# A nanobody against a SnoaL-like domain-containing protein

The site on this SnoaL-like domain-containing protein poses a mixed chemical problem. Acidic side chains and exposed backbone lie close to phenylalanines and prolines, so a binder has to cover hydrophobic surface without stranding the polar groups beside it. All structures and effects described here are computed by a model, and real binding may differ.

Target sequence: MTLNTPKTWDELPPTITTYLTAHEAKDAATAITVFAPDAVVTDEGHTYRGHDSISDWLCNAASEFSFTTEFVGATTPEAGGVDVVQHLEGDFPGGTADLHFRFTLDGALITRLVIEP

Starting nanobody (VHH): QVQLVESGGGLVRPGGSLRLSCAASGSSISLYNLGWYRQAPGKQRELVARIDHEGSTNYADSVKGRFTISRDNAKNAVYLQMNSLKPEDTAVYYCNALYPSSGVLEYWGQGTQVTVSS

In silico complex, binder last:
């Protein structure tokens, strides 16, 4: 079993790197293309189902803080999928934080994304 | 939505101790990074102590060795034990909760006054 093996950026599925790059660039039109029609996103304890809801969430990603994100690493948890860790640095209290992006894929599409600390 | 309410402030003599509490409601704080900040009259709000969701702590140099931050996720609370208090610790103390997310959520309490005076 090679579960939880660390992965580099170049080892990520293109679906995931497309999403992460588009999200950082605030490119909702590109980001939505990698979600399955019935995909589910969980962020901040809220759930967004389907393309319309996810597209609205992608467009409302504005924050009161200015911060950058940096890829730290990724693993493949035993439950399946890909767990990407990104490091946040910016003008919010504390200045830094780590954030998990937990993806579930079906072929080349995201079916579930959970964003949490 | 998280609401934060501080308590435990008051008047204390130099060398004394106080324990501040911050009760959270609305959501569990177990995944939040938590902190105490303070603001004295005419000064900027400054970090006192932080504790992340994994329990790692960070302190301002001016309070190291005297103050201890702790969290109790089961009680949905964060605490600041303040020992060996000095007049320069006089300030309003604020609880802060930060949830790392796509947009980074932040909440502040209303503050509790700590006065260290002879």
């Amino acid at each position: 079993m090679t579960l939880n093996t660390p992965k580099t950026w170049d080892e990520l599925p293109p679906t995931i790197t497309t999403y992460l790059t588009a999200h950082e660039a605030k490119d909702a039109a590109t980001a939505i293309t990698v979600f399955a029609p019935d995909a589910v996103v969980t962020d901040e304890g809220h759930t967004y189902r389907g393309h319309d809801s996810i597209s609205d969430w992608l467009c409302n990603a504005a924050s009161e803080f200015s911060f950058t994100t940096e890829f730290v690493g990724a693993t493949t948890p035993e439950a399946g999928g890909v767990d990407v860790v990104q490091h946040l640095e910016g003008d919010f209290p504390g200045g830094t934080a780590d954030l998990h992006f937990r993806f579930t894929l079906d072929g080349a599409l995201i079916t579930r994304l959970v964003i949490e600390p | 939505q998280v609401q934060l309410v501080e308590s435990g402030g008051g008047l204390v003599r130099p060398g004394g101790s106080l324990r501040l509490s911050c009760a959270a409601s609305g959501s569990s704080i177990s995944l939040y990074n938590l902190g105490w900040y303070r603001q004295a009259p005419g000064k900027q709000r400054e970090l006192v102590a932080r504790i992340d969701h994994e329990g790692s702590t960070n302190y301002a140099d001016s309070v190291k060795g005297r103050f201890t931050i702790s969290r109790d996720n089961a009680k949905n609370a964060v605490y600041l034990q303040m020992n060996s208090l000095k007049p320069e610790d006089t300030a309003v103390y604020y609880c802060n909760a930060l949830y790392p997310s796509s947009g980074v959520l932040e909440y502040w309490g209303q503050g509790t006054q700590v006065t260290v005076s002879s």

Numbering runs sequentially along each chain and follows no antibody scheme. Most of the starting interface comes from the nanobody's CDR3. Each variant is compared with the parent, the best design up to that point.

## CDR3 at the acidic loop and the hydrophobic patch

Mutating the nanobody's Ser102 to Met is expected to give a much weaker binder. The serine hydrogen-bonds to target Asp43 through both its backbone and its hydroxyl, whereas the variant has no reliable pose. Methionine cannot replace the hydroxyl's bond, which suggests that the position needs a polar group.

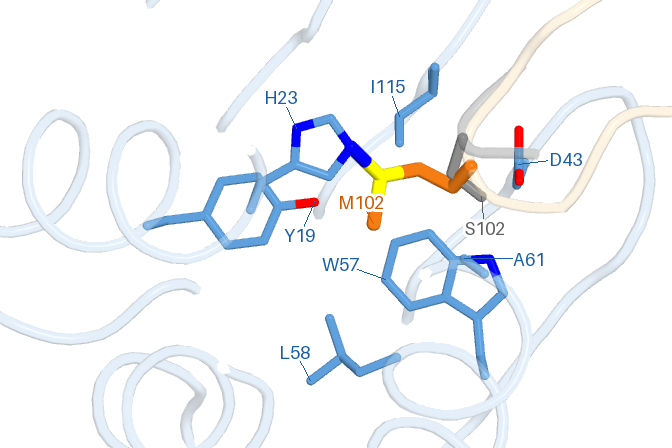
Ser102 to Met near target His23, Asp43 and Trp57, with the old side chain gray, the new one orange and target residues blue. In every panel, a dashed line is a polar contact in that particular model; the discussion ignores those that don't recur across predictions.

With Leu105 to Pro, computed binding goes down sharply. The leucine rests against target Glu44, and the model cannot place the variant with confidence. Proline removes a backbone NH and restricts the chain, so it may distort CDR3 as well as give up that contact.

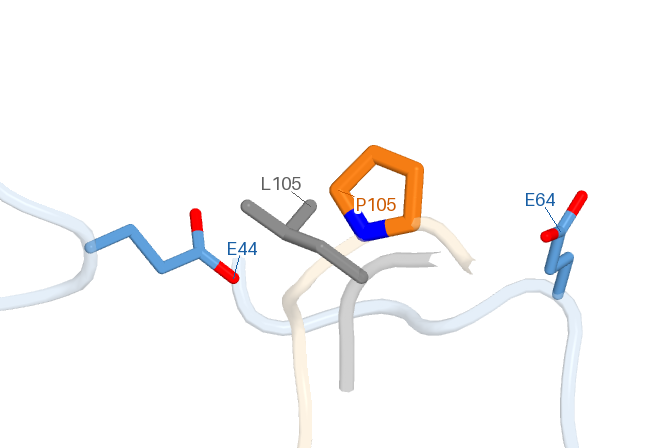
Leu105 to Pro, laid onto the parent's pose, with target Glu44 and Glu64.

The predicted effect of Asn96 to Ile is strongly negative. Asn96 lies against target Pro93 at the base of CDR3. A hydrophobic residue might seem a good partner for proline, but no dependable complex emerges, perhaps because the branched side chain fits poorly there.

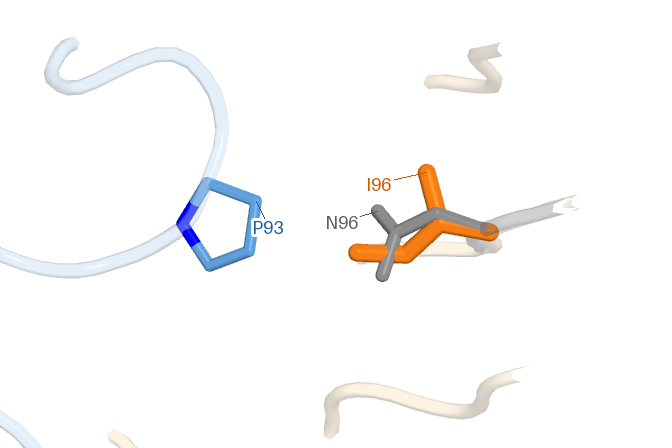
Asn96 to Ile, superimposed on the parent's pose, beside target Pro93.

Val104 to Ile is predicted to strengthen binding. The valine sits among target Phe65, Phe67 and Phe92; isoleucine keeps all three and also reaches Leu88. Its extra carbon probably fills spare room in this hydrophobic patch, and the variant becomes the parent.

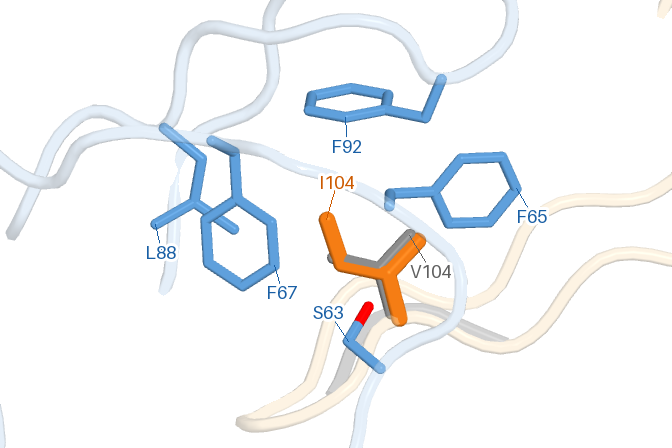
Val104 to Ile among target Phe65, Phe67, Leu88 and Phe92.

Changing Leu98 to Phe is expected to hurt badly. In the parent, this leucine touches target Phe92 and Pro93, but with phenylalanine the binding mode is uncertain. The larger, rigid ring may not fit the space that leucine occupies.

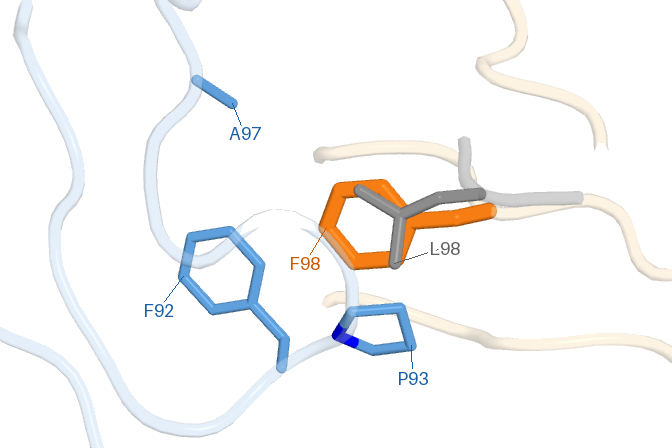
Leu98 to Phe near target Phe92, Pro93 and Ala97.

Computed binding falls steeply with Ile104 to Glu. The isoleucine's contacts with target Phe65, Phe67, Leu88 and Phe92 give way to an unresolved pose. The likely cost is that of taking a carboxylate out of water and putting it among side chains that cannot compensate its charge.

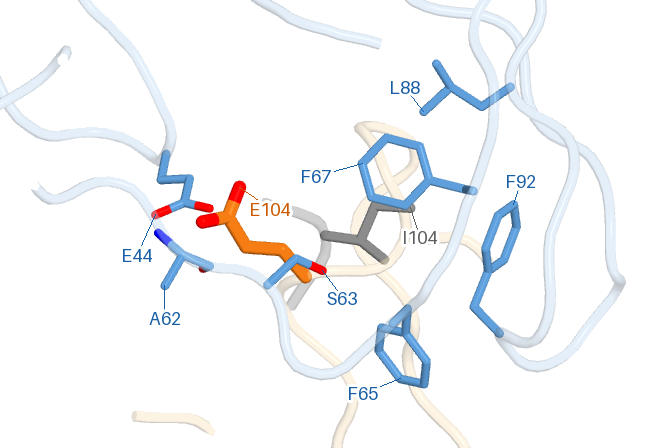
Ile104 to Glu, laid onto the parent's pose, with target Phe65, Phe67, Leu88 and Phe92.

## CDR1 and the contacts around target Asp43, Glu44 and Pro117

In CDR1, Asn33 to Val has a large negative predicted effect. The asparagine only grazes target Ala97, yet the variant cannot be docked convincingly. So slight a contact does not explain the result, though the residue might help support the nanobody's own loops.

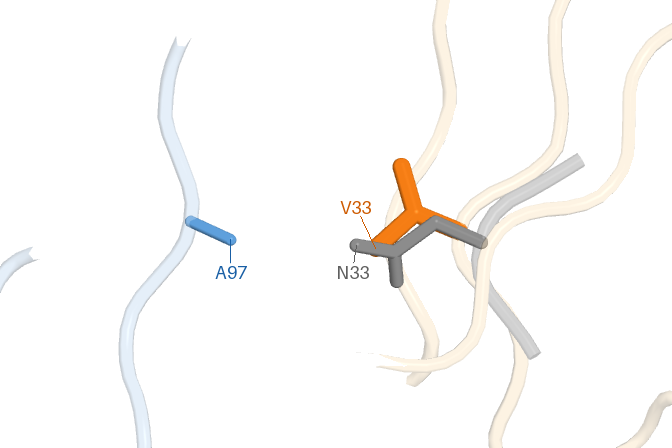
Asn33 to Val beside target Ala97.

Leu105 to Val is expected to make a far weaker binder, and the model settles on no clear pose. Valine is still hydrophobic, but it is shorter and branches next to the backbone. It may fail to reach target Glu44 as leucine does, or may disturb the loop.

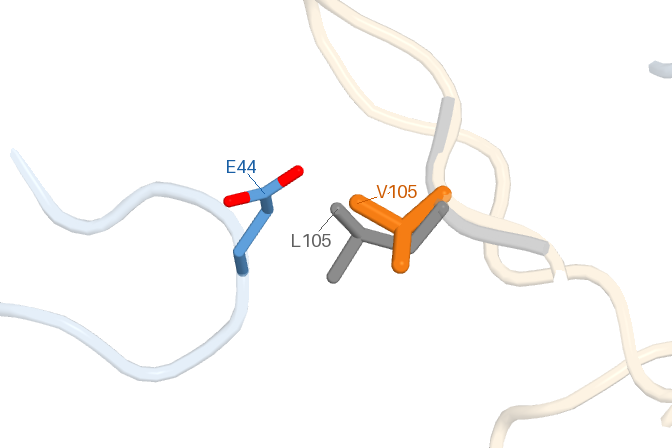
Leu105 to Val beside target Glu44.

At the same position, Leu105 to Asn is predicted to weaken binding. Asparagine keeps the contact with target Glu44 and adds a hydrogen bond to it, while the nanobody's Tyr32 also bonds to Glu44 and its Gln1 to target His46. However, nanobody Ser101 loses its hold on Glu44, and Ser102 loses its backbone bond to Asp43. The new bonds apparently do not repay the loss of those CDR3 anchors.

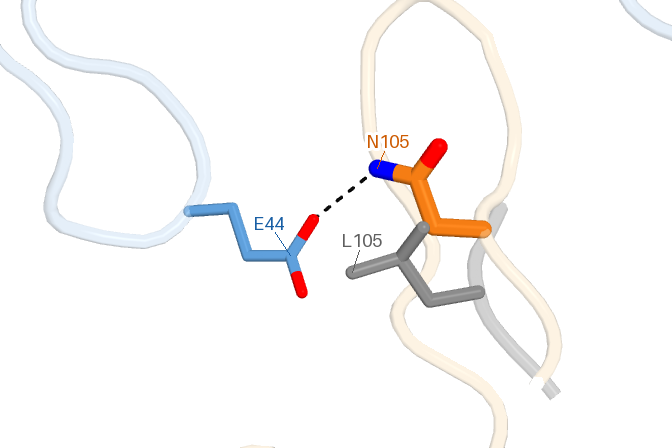
Leu105 to Asn beside target Glu44.

Replacing Ser102 with Phe sends computed binding far down, leaving no trustworthy pose. Like methionine, phenylalanine removes the hydroxyl that bonds to target Asp43 and offers no comparable donor. Hydrophobic bulk alone seems a poor match for this spot.

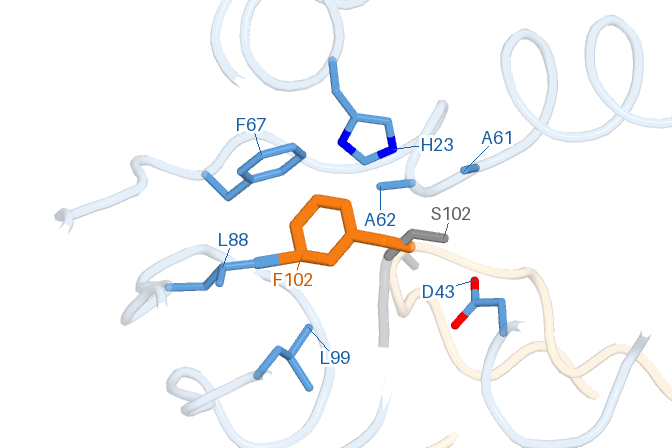
Ser102 to Phe near target His23, Asp43, Ala61 and Phe67.

Pro100 to Thr is expected to hurt severely. The proline nestles against target Ala97 and Pro117, and the threonine variant has no well-defined placement. The ring probably supplies both a nonpolar surface and a backbone constraint that shapes CDR3.

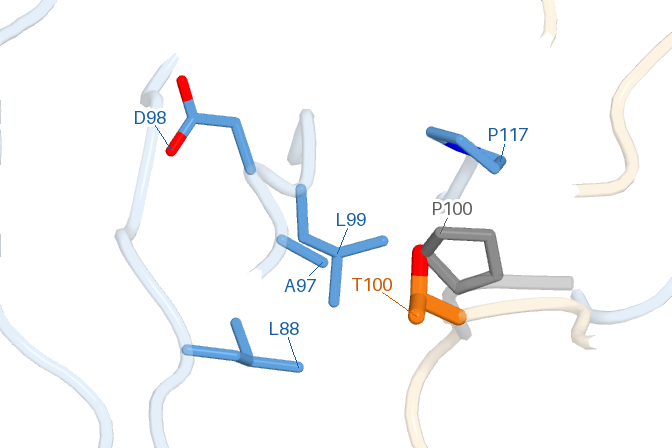
Pro100 to Thr near target Ala97, Leu99 and Pro117.

Next door, Tyr99 to Val is predicted to weaken binding greatly. The tyrosine lies against target Glu44 and Pro117, while the variant yields no credible complex. Aromatic rings sit well on proline, and valine is probably too short to cover the same surface.

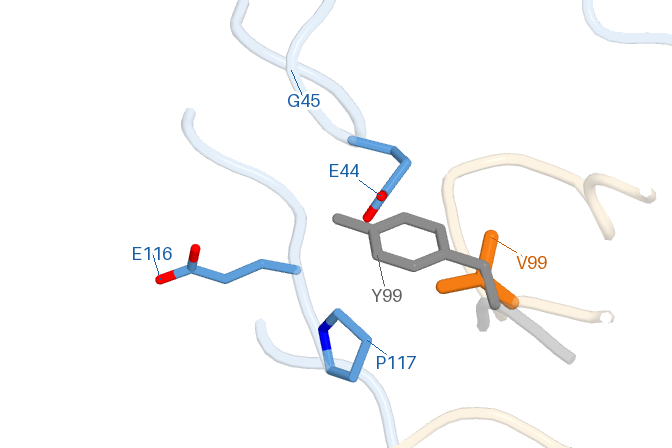
Tyr99 to Val with target Glu44, Glu116 and Pro117.

## Along the target's Trp57 to Phe65 segment

For Glu106 to Gln, the predicted effect is positive. The nanobody's glutamate contacts target Phe65 and Pro93 but brings its negative charge close to Glu64. Glutamine, nearly identical in shape, keeps both contacts and hydrogen-bonds to Glu64. Trading repulsion for a bond plausibly explains the gain, and this mutation joins Ile104 in the parent.

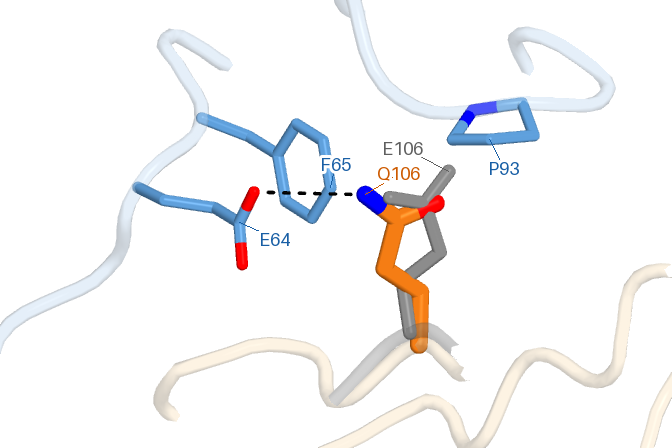
Glu106 to Gln with target Glu64, Phe65 and Pro93.

Gly103 to Asp is expected to give a much weaker binder. The backbone bond to target Ser63 survives, and the aspartate even touches Ala62 and bonds to its backbone. But it also puts a negative charge near target Glu44. That repulsion, perhaps with the loss of glycine's conformational freedom, seems to outweigh the additions.

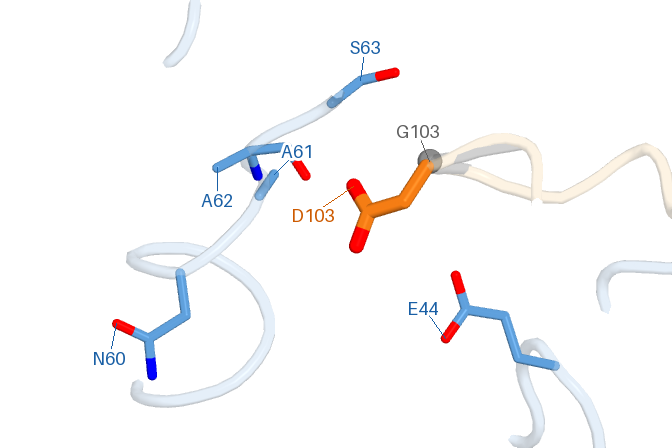
Gly103 to Asp near target Glu44, Ala62 and Ser63.

Computed binding goes up with Ser102 to Arg. The hydroxyl's bond to target Asp43 is gone, but the backbone bond remains. Arginine extends along target His23, Trp57 and Ala61 and hydrogen-bonds to the backbone of Trp57 and Asn60; no salt bridge with Asp43 appears. The position therefore has room for a large residue, and what methionine and phenylalanine probably lack is a polar tip. Arg102 is carried forward into the parent.

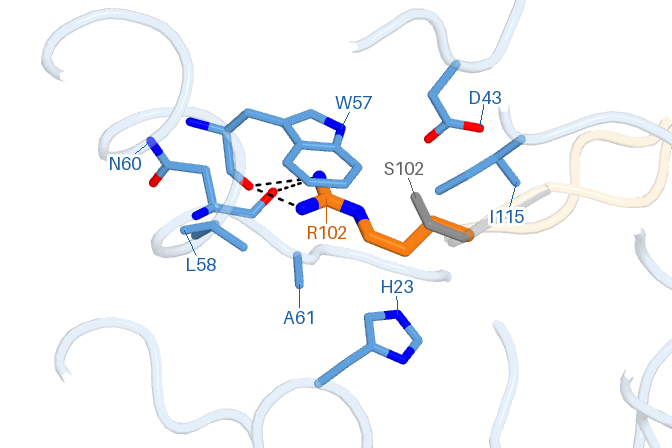
Ser102 to Arg with target His23, Asp43, Trp57, Asn60 and Ala61.

## Beside target Glu44

On this parent, Leu105 to Gln has a strongly negative predicted effect. Glutamine still lies against target Glu44 and adds a hydrogen bond to it. Elsewhere, nanobody Leu98 gains contact with target Pro93, while Arg102 loses its bond to the backbone of Asn60. As with asparagine, a local bond comes with a loss further along CDR3, though these small shifts hardly account for so large a drop.

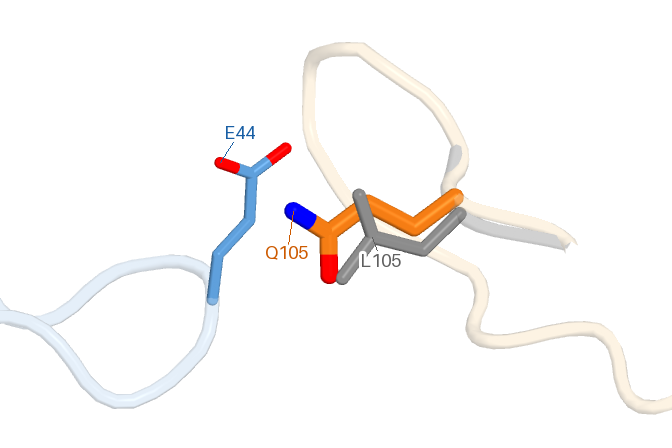
Leu105 to Gln beside target Glu44.

Leu105 to Arg is predicted to weaken binding substantially. Arginine keeps the contact with target Glu44 and forms a salt bridge with it, and nanobody Leu98 and Tyr99 pick up contacts with Pro93 and Glu44, respectively. In the framework, however, Tyr37 loses its bond to the backbone of target Gly94, and Trp108 leaves Pro93. Since Pro, Val, Asn, Gln and Arg all fare worse, leucine's particular shape may be what keeps the loop and framework seated.

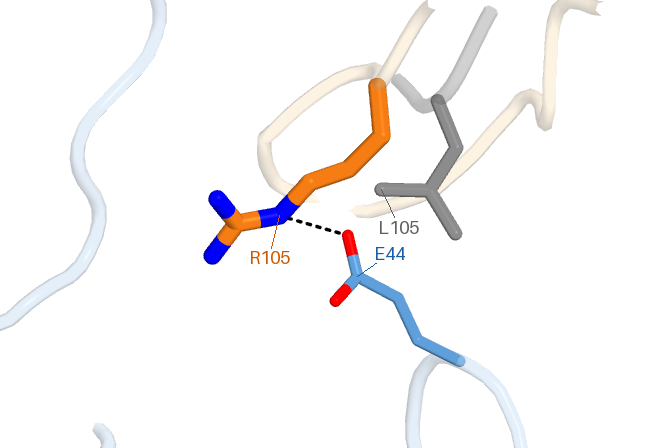
Leu105 to Arg beside target Glu44.

## What the target wants

The best design combines Val104 to Ile, Glu106 to Gln and Ser102 to Arg. It is expected to be a much stronger binder than the starting nanobody, although confidence in its modelled interface is only moderate.

Final sequence: QVQLVESGGGLVRPGGSLRLSCAASGSSISLYNLGWYRQAPGKQRELVARIDHEGSTNYADSVKGRFTISRDNAKNAVYLQMNSLKPEDTAVYYCNALYPSRGILQYWGQGTQVTVSS

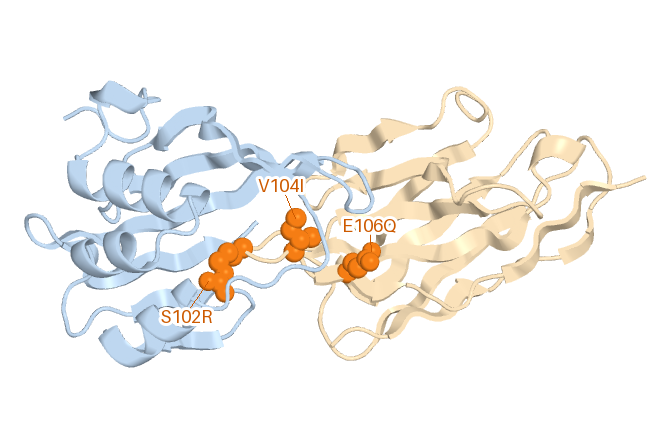
The whole final complex, with the target pale blue, the nanobody pale orange and the side chains that differ from the start as orange spheres.

The predictions favor a CDR3 with distinct chemistry at three positions. Nanobody position 104 needs a hydrophobic side chain, with isoleucine preferred over valine, against target Phe65, Phe67, Leu88 and Phe92. Position 106 does better with a neutral amide that can bond to target Glu64. Position 102 favors a long side chain with a donor tip that reaches the backbone of target Trp57 and Asn60, while its own backbone holds Asp43.

Around these, the predictions favor keeping the nanobody's Asn33, Asn96, Leu98, Tyr99, Pro100, Gly103 and Leu105, although only position 105 is tested with several replacements. Ser101 bonds to target Glu44, and Tyr37, Arg50 and Trp108 hold the stretch from target Pro93 to Thr96, but none of these is probed by mutation.

The choices to avoid are negative charge near target Glu44 or Glu64 or within the phenylalanine patch, and purely hydrophobic bulk at nanobody position 102. Leu105 is best left in place even when a replacement offers a hydrogen bond or salt bridge to Glu44, because in these models each such gain comes with lost contacts elsewhere and weaker predicted binding.